Substitutions in an antibody Fv against a HIRAN domain-containing protein

The target was a HIRAN domain-containing protein from Hyphomicrobiales, possibly a single domain of it. The site comprised an aspartate- and asparagine-rich loop, neighbouring helices and a strand tyrosine. All structures and binding effects here were predicted by computation, and none was measured.

Target: MRPGRGWVVPVVGESRYQDVLQMLYRKNGGSGHDIKVSAALVPENDNAADPNAVRVEIESRGVGYLPREMALEYRAALGESSGQCSAKIVGGFELDGGSSAHFGVKLNLAWPPRMK

Starting Fv: VH: EVQLVESGAEVKKPGASVKVSCKASGYNILKYPIHWVRQAPGQRLEWMGWIYLGDGRTKYSQKFQDRVTITRDTSASTAYMELSSLRSEDTAIYYCARLGDYDGSDRYNPISNALAYWGQGTLVTVSS VL: QSALTQPASVSGSPGQSITISCTGTSSVDFNREGVSWFQQHPGKAPKLMLYDVSKRPSGVSSRFSGSKSGNTASLTISGLQAEDEADYYCSSLDSSKNIVFGGGTKLTVL

Numbering ran sequentially along each chain. Binder residues are marked VH or VL, and unmarked residues are the target's. Each design was built on and compared with the template, the best design up to then.

1. VH p.Leu99Phe, VH p.Ser112Thr and VL p.Gly34Tyr replaced a leucine resting on Ala49 and residues grazing Arg16. The prediction: essentially no change in binding, so the template stayed. VH Phe99 also reached Ala48, but hydrogen bonds elsewhere disappeared, perhaps offsetting the added nonpolar contact.

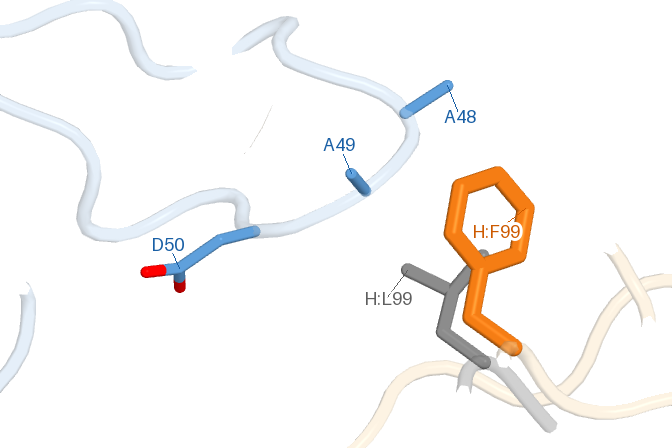
VH p.Leu99Phe beside Ala48, Ala49 and Asp50, with the old side chain gray, the new one orange and target residues blue. Only one of the repeated predictions is pictured each time, with dashes for its possible hydrogen bonds; the text follows the consensus of the predictions, so the two can differ.

2. VH p.Ile111Asn replaced a residue lying against Arg16 and Tyr65, while VH p.Asn113Ala and VL p.Leu93Gln altered residues brushing Ala49. With these, predicted association seemed to hold, and the template stayed. VH Asn111 hydrogen-bonded to Tyr17 and VL Gln93 to the Ala48 backbone, while VH Ala113 met Ala48 and Ala49. These gains possibly balanced lost packing and backbone bonds.

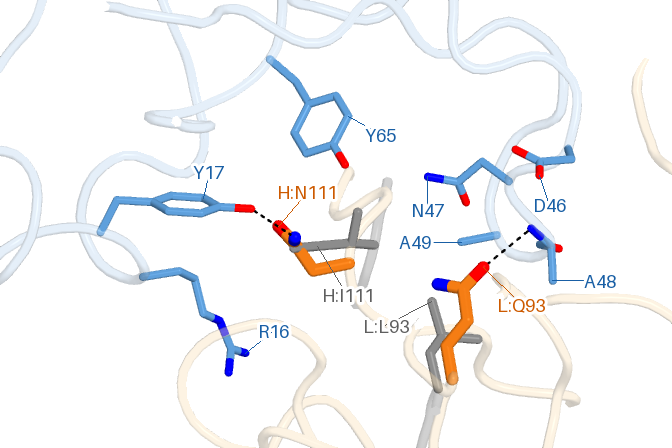
VH p.Ile111Asn and VL p.Leu93Gln with Arg16, Tyr17, Ala48 and Tyr65.

3. VH p.Asn109Thr, p.Ile111Phe and p.Ser112Asp changed CDR-H3 residues that had touched Gly13 and Arg16, packed against Arg16 and Tyr65, and skimmed Arg16, respectively. Owing to them, the modelled complex strengthened, and this design became the template. VH Phe111 added Tyr17 to its predecessor's partners, VH Thr109 moved to Val12, and VH Asp112 made no lasting contact. An aromatic ring plausibly suited the tyrosines, although no substitution was tested alone.

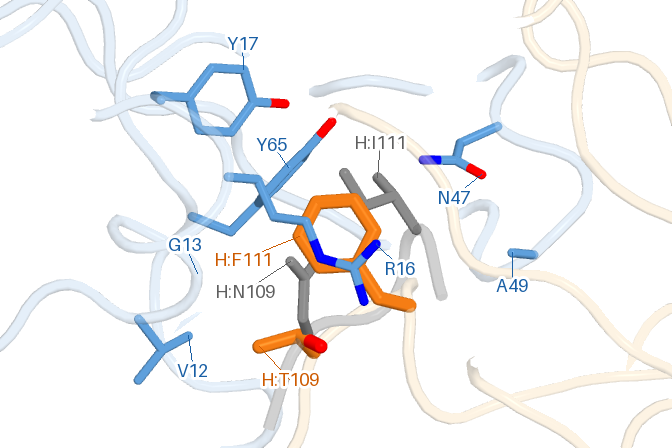
VH p.Ile111Phe and p.Asn109Thr with Val12, Arg16, Tyr17 and Tyr65.

4. VH p.Tyr52Trp, p.Gly104Ser and p.Pro110Ala replaced a tyrosine touching Pro51 and hydrogen-bonding to Asn52, a glycine without contacts, and a proline against Asp50 and Tyr65. The prediction: a worse binder, which was dropped. The pose shifted, VH Trp52 held only Pro51, and VH Ala110 scarcely reached Tyr65. Losing the hydroxyl or the loop-stiffening proline may have been responsible.

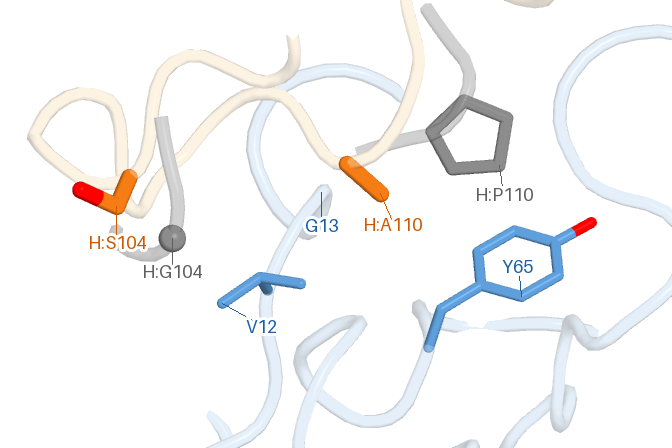
VH p.Pro110Ala and p.Gly104Ser with Val12, Gly13 and Tyr65, the old binder overlaid on the new pose.

5. VL p.Arg32Leu replaced an arginine that paired with Asp19 and touched Arg16 and Tyr17. VL p.Glu33Asp altered a backbone partner of Arg16, and VL p.Lys97Ser a lysine contacting Asn47, Ala48 and Tyr65. With these, predicted association seemed to deteriorate sharply, and the template stayed. VL Leu32 retained Arg16 and Tyr17 but could form no salt bridge, and the other new residues only grazed the target. Long, basic side chains were probably missed on this acidic surface.

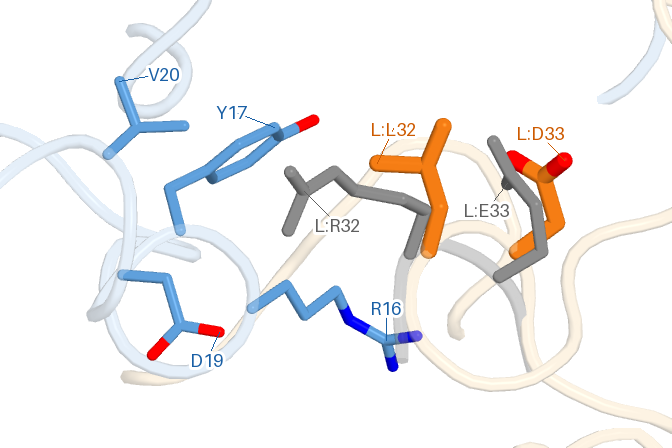
VL p.Arg32Leu and p.Glu33Asp with Arg16, Tyr17 and Asp19.

6. VL p.Phe30Tyr, p.Asn31Tyr and p.Arg32Lys changed CDR-L1 residues skirting Arg16 and the arginine paired with Asp19. Owing to them, the modelled complex weakened greatly, and the design was discarded. The pose moved, neither tyrosine engaged, and VL Lys32 merely brushed Arg16 and Val20. Charge alone may not have replaced arginine's reach and branched hydrogen bonding, though the tyrosines could also have interfered.

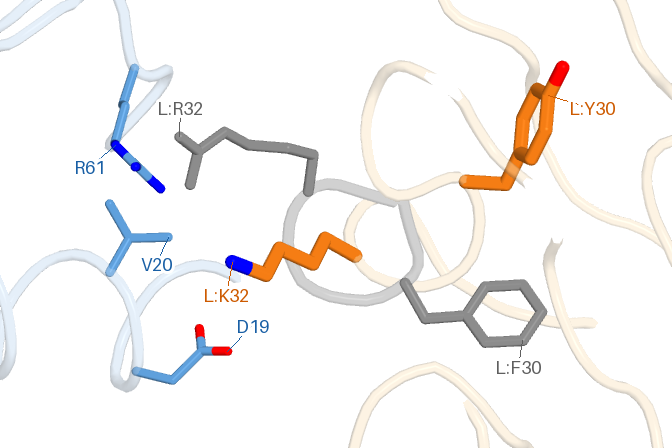
VL p.Arg32Lys and p.Phe30Tyr with Asp19, Val20 and Arg61, the old binder overlaid on the new pose.

7. VH p.Leu99Ala shortened the leucine on Ala49, while VL p.Asn31Asp and VL p.Leu93Pro altered light contacts with Arg16 and Asn47–Ala49, respectively. The prediction: a far worse binder, also dropped. VH Ala99 still met Ala49, but VL Pro93 made no contact, the pose shifted, and VH Lys59 lost its bonds to Asp46. Removing the leucines possibly deformed the cradle around the target loop.

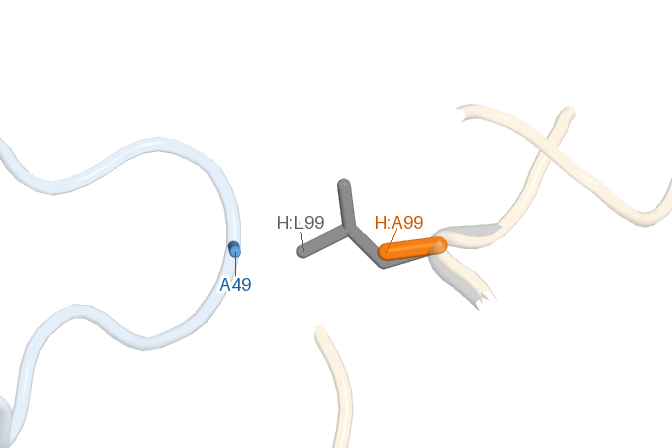
VH p.Leu99Ala with Ala49, the old binder overlaid on the new pose.

8. VH p.Lys59Glu, p.Tyr108Phe and p.Asn113Met replaced Asp46's salt-bridge partner, a tyrosine against Arg68, and an asparagine near Ala49. With these, predicted association seemed to deteriorate, and the template stayed. VH Phe108 kept Arg68 and VH Met113 packed against Ala49, but VH Glu59 touched Asp46 without bonding. Facing one carboxylate with another was a likely cost.

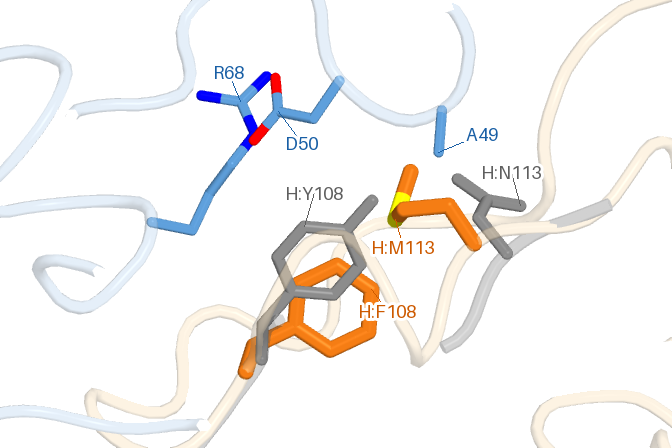
VH p.Tyr108Phe and p.Asn113Met with Ala49, Asp50 and Arg68.

9. VH p.Ser105Asp changed a CDR-H3 residue with no persistent target contact. The modelled complex stayed about as stable as before, and the template was kept. The aspartate also made no contact, so its charge presumably mattered little.

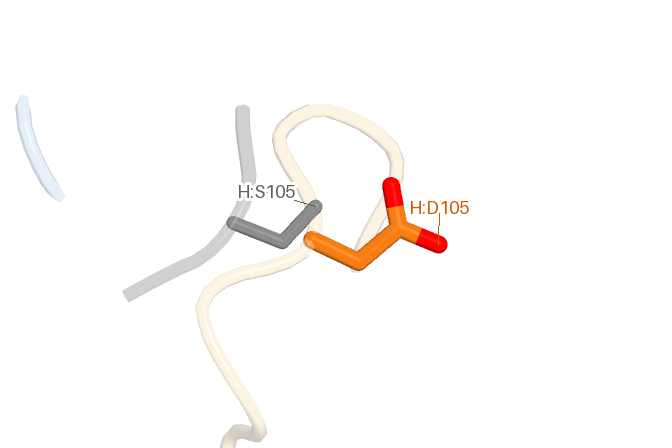
VH p.Ser105Asp, with no target residue close enough to draw.

10. VH p.Trp50Glu replaced a CDR-H2 ring spanning Asp46, Ala48 and Pro51. The prediction: a worse binder, which was not kept. The glutamate reached only Ala48, and neighbouring VH His35 and VH Arg57 lost backbone hydrogen bonds. A small acid was probably a poor substitute for a broad platform beneath an acidic loop.

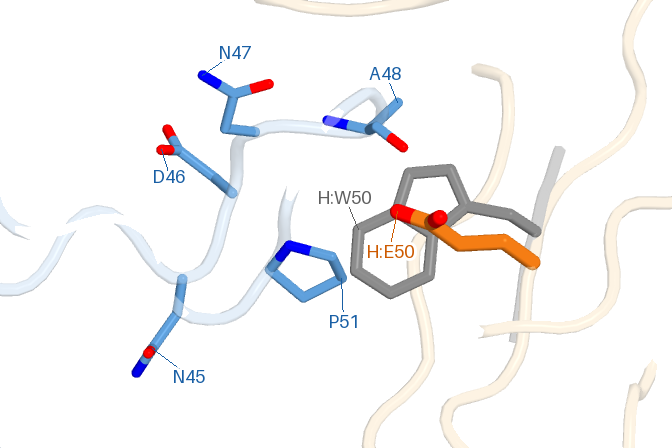
VH p.Trp50Glu with Asp46, Ala48 and Pro51.

11. VH p.His35Phe replaced a CDR-H1 residue that touched Ala48 and hydrogen-bonded to its backbone. With it, predicted association seemed to deteriorate, and the template stayed. Phenylalanine preserved the packing but not the bond, suggesting that the ring's polar nitrogen mattered.

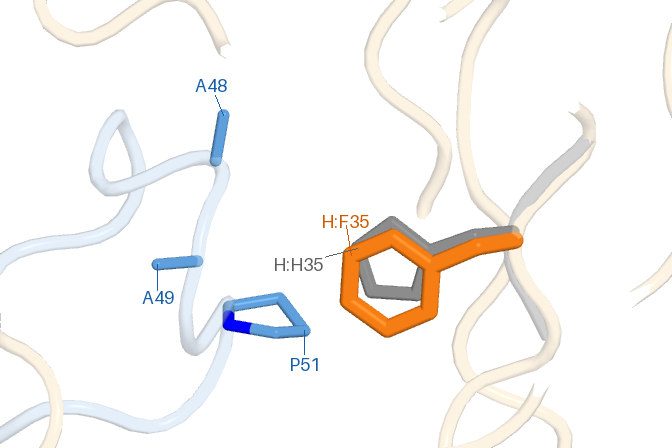
VH p.His35Phe with Ala48, Ala49 and Pro51, the old binder overlaid on the new pose.

12. VH p.Asn113Ala, this time alone, trimmed the asparagine grazing Ala49. Owing to it, the modelled complex strengthened, and this design became the template. The alanine made no steady contact, but VH Pro110 gained a backbone hydrogen bond to Asn47 and VH Phe111 reached Gly13, while some other contacts lapsed. The smaller residue may have let CDR-H3 settle better, a benefit not apparent amid design 2's other substitutions.

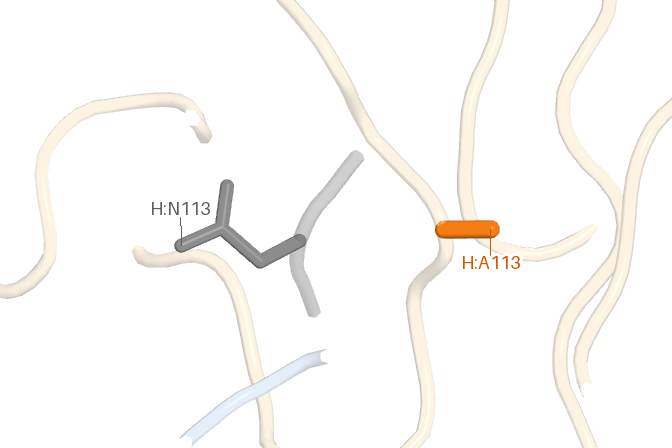
VH p.Asn113Ala, the old binder overlaid on the new pose, with no target residue close enough to draw.

13. VH p.Leu53Pro, VH p.Ser105Asp and VL p.Pro57Ala changed residues lacking steady target contacts. The prediction: no appreciable change in binding, so the template stayed. The replacements likewise stayed clear of the target, which probably explained their indifference.

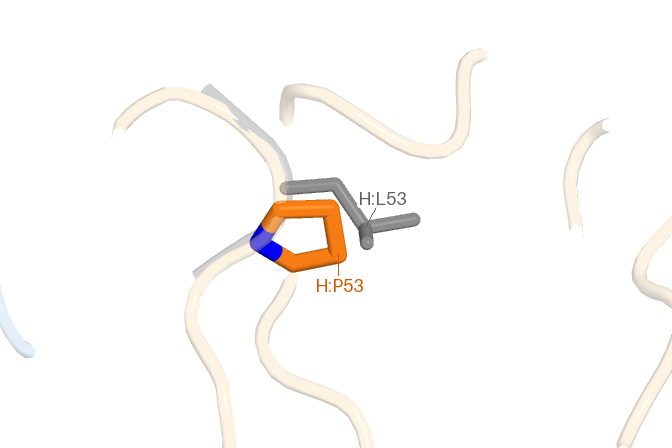
VH p.Leu53Pro, with no target residue close enough to draw.

14. VH p.Leu53Pro and VL p.Pro57Ala, both at noncontacting positions, were combined with VH p.Tyr108Leu, whose tyrosine had a backbone hydrogen bond with Arg68. With these, predicted association seemed to improve, and this design became the template. None of the new residues engaged the target, but VH Tyr102 now bonded to the Ala49 backbone and lay against Asp50. Comparison with design 13 pointed toward VH Leu108, which perhaps made room for that tyrosine.

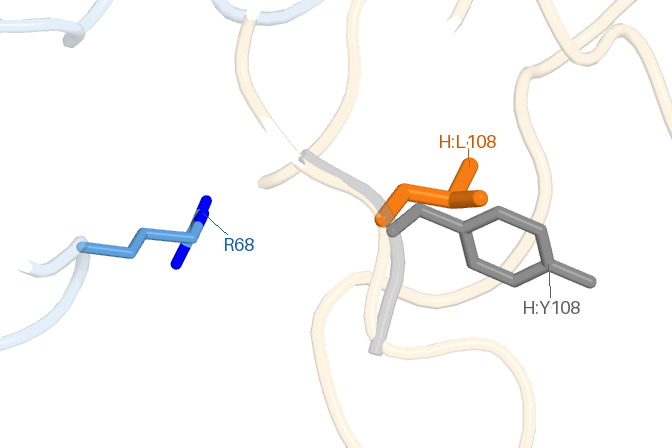
VH p.Tyr108Leu with Arg68.

15. VH p.Pro33Ala, VH p.Phe111Arg and VL p.Gly34Phe replaced a proline on Pro51, the ring among Gly13, Arg16, Tyr17 and Tyr65, and a glycine near Arg16. Owing to them, the modelled complex weakened greatly, and the template stayed. VH Ala33 kept Pro51, and VL Phe34 touched the target only faintly. VH Arg111 paired with Glu44 and bonded to Arg16 and Tyr65, but lost Gly13 and Tyr17. Burying a positive charge beside Arg16 may have outweighed those bonds.

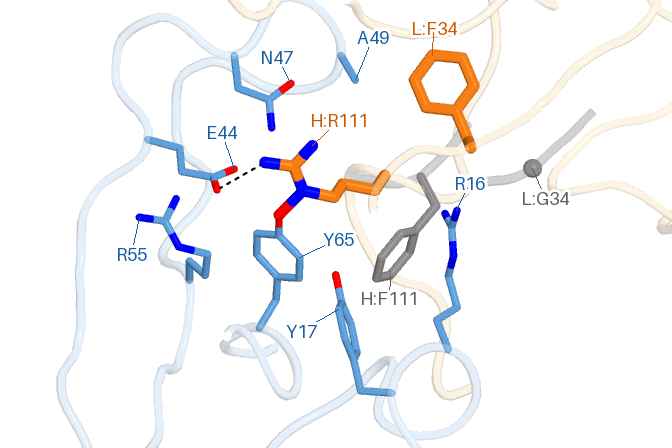
VH p.Phe111Arg and VL p.Gly34Phe with Arg16, Tyr17, Glu44 and Tyr65.

16. VH p.Leu99His, VH p.Asp112Asn and VL p.Gly34Asp replaced the leucine on Ala49 and residues grazing Ala49 and Arg16, respectively. The prediction: a worse binder, which was dropped. VH His99 bonded to the Ala49 backbone and VL Asp34 paired with Arg16, but VH Tyr102 lost its own bond to Ala49. The new polar contacts possibly failed to repay the lost packing and the cost of shedding water.

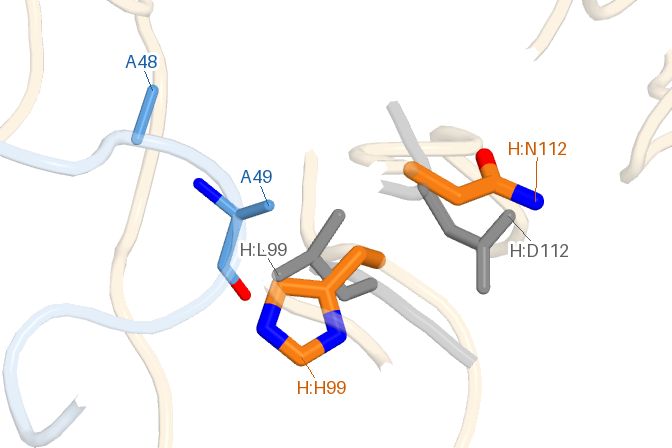
VH p.Leu99His and p.Asp112Asn with Ala48 and Ala49.

Design 14 was the best overall, with a confidently modelled interface and far better predicted binding than the start. It carried VH p.Leu53Pro, p.Tyr108Leu, p.Asn109Thr, p.Ile111Phe, p.Ser112Asp and p.Asn113Ala, plus VL p.Pro57Ala.

Final Fv: VH: EVQLVESGAEVKKPGASVKVSCKASGYNILKYPIHWVRQAPGQRLEWMGWIYPGDGRTKYSQKFQDRVTITRDTSASTAYMELSSLRSEDTAIYYCARLGDYDGSDRLTPFDAALAYWGQGTLVTVSS VL: QSALTQPASVSGSPGQSITISCTGTSSVDFNREGVSWFQQHPGKAPKLMLYDVSKRASGVSSRFSGSKSGNTASLTISGLQAEDEADYYCSSLDSSKNIVFGGGTKLTVL

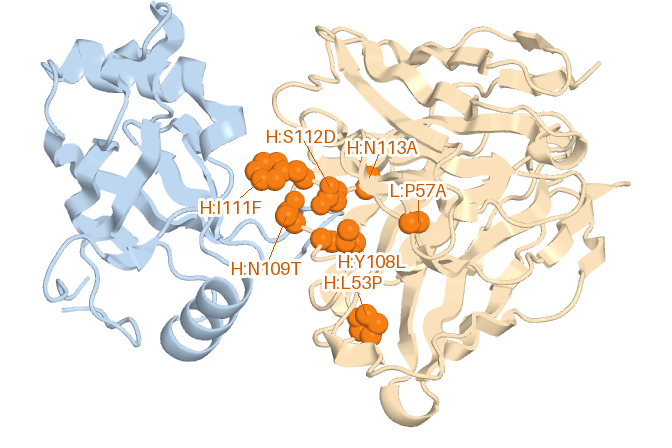
The final complex, with the target pale blue, the binder pale orange and side chains differing from the start as orange spheres.

The predictions favored enclosing the Asn45–Asn52 loop with broad packing and backbone hydrogen bonds. Single substitutions supported a large aromatic at VH Trp50, a hydrogen-bonding ring at VH His35 and a small residue at VH Ala113. Combined substitutions suggested, less firmly, an aromatic at VH Phe111, a sizeable nonpolar residue at VH Leu99, and retention of VH Tyr52 and VH Pro110. They also favored long basic side chains: VL Arg32 for Asp19, VH Lys59 for Asp46, and VL Lys97 near Asn47 and Tyr65. VH Arg57, VH Tyr102 and VL Asp52 supplied further polar contacts but were never varied.

The predictions argued against placing acids beside Asp46, shortening the basic anchors, or trading nonpolar packing for buried charge, since a new salt bridge did not guarantee better modelled binding.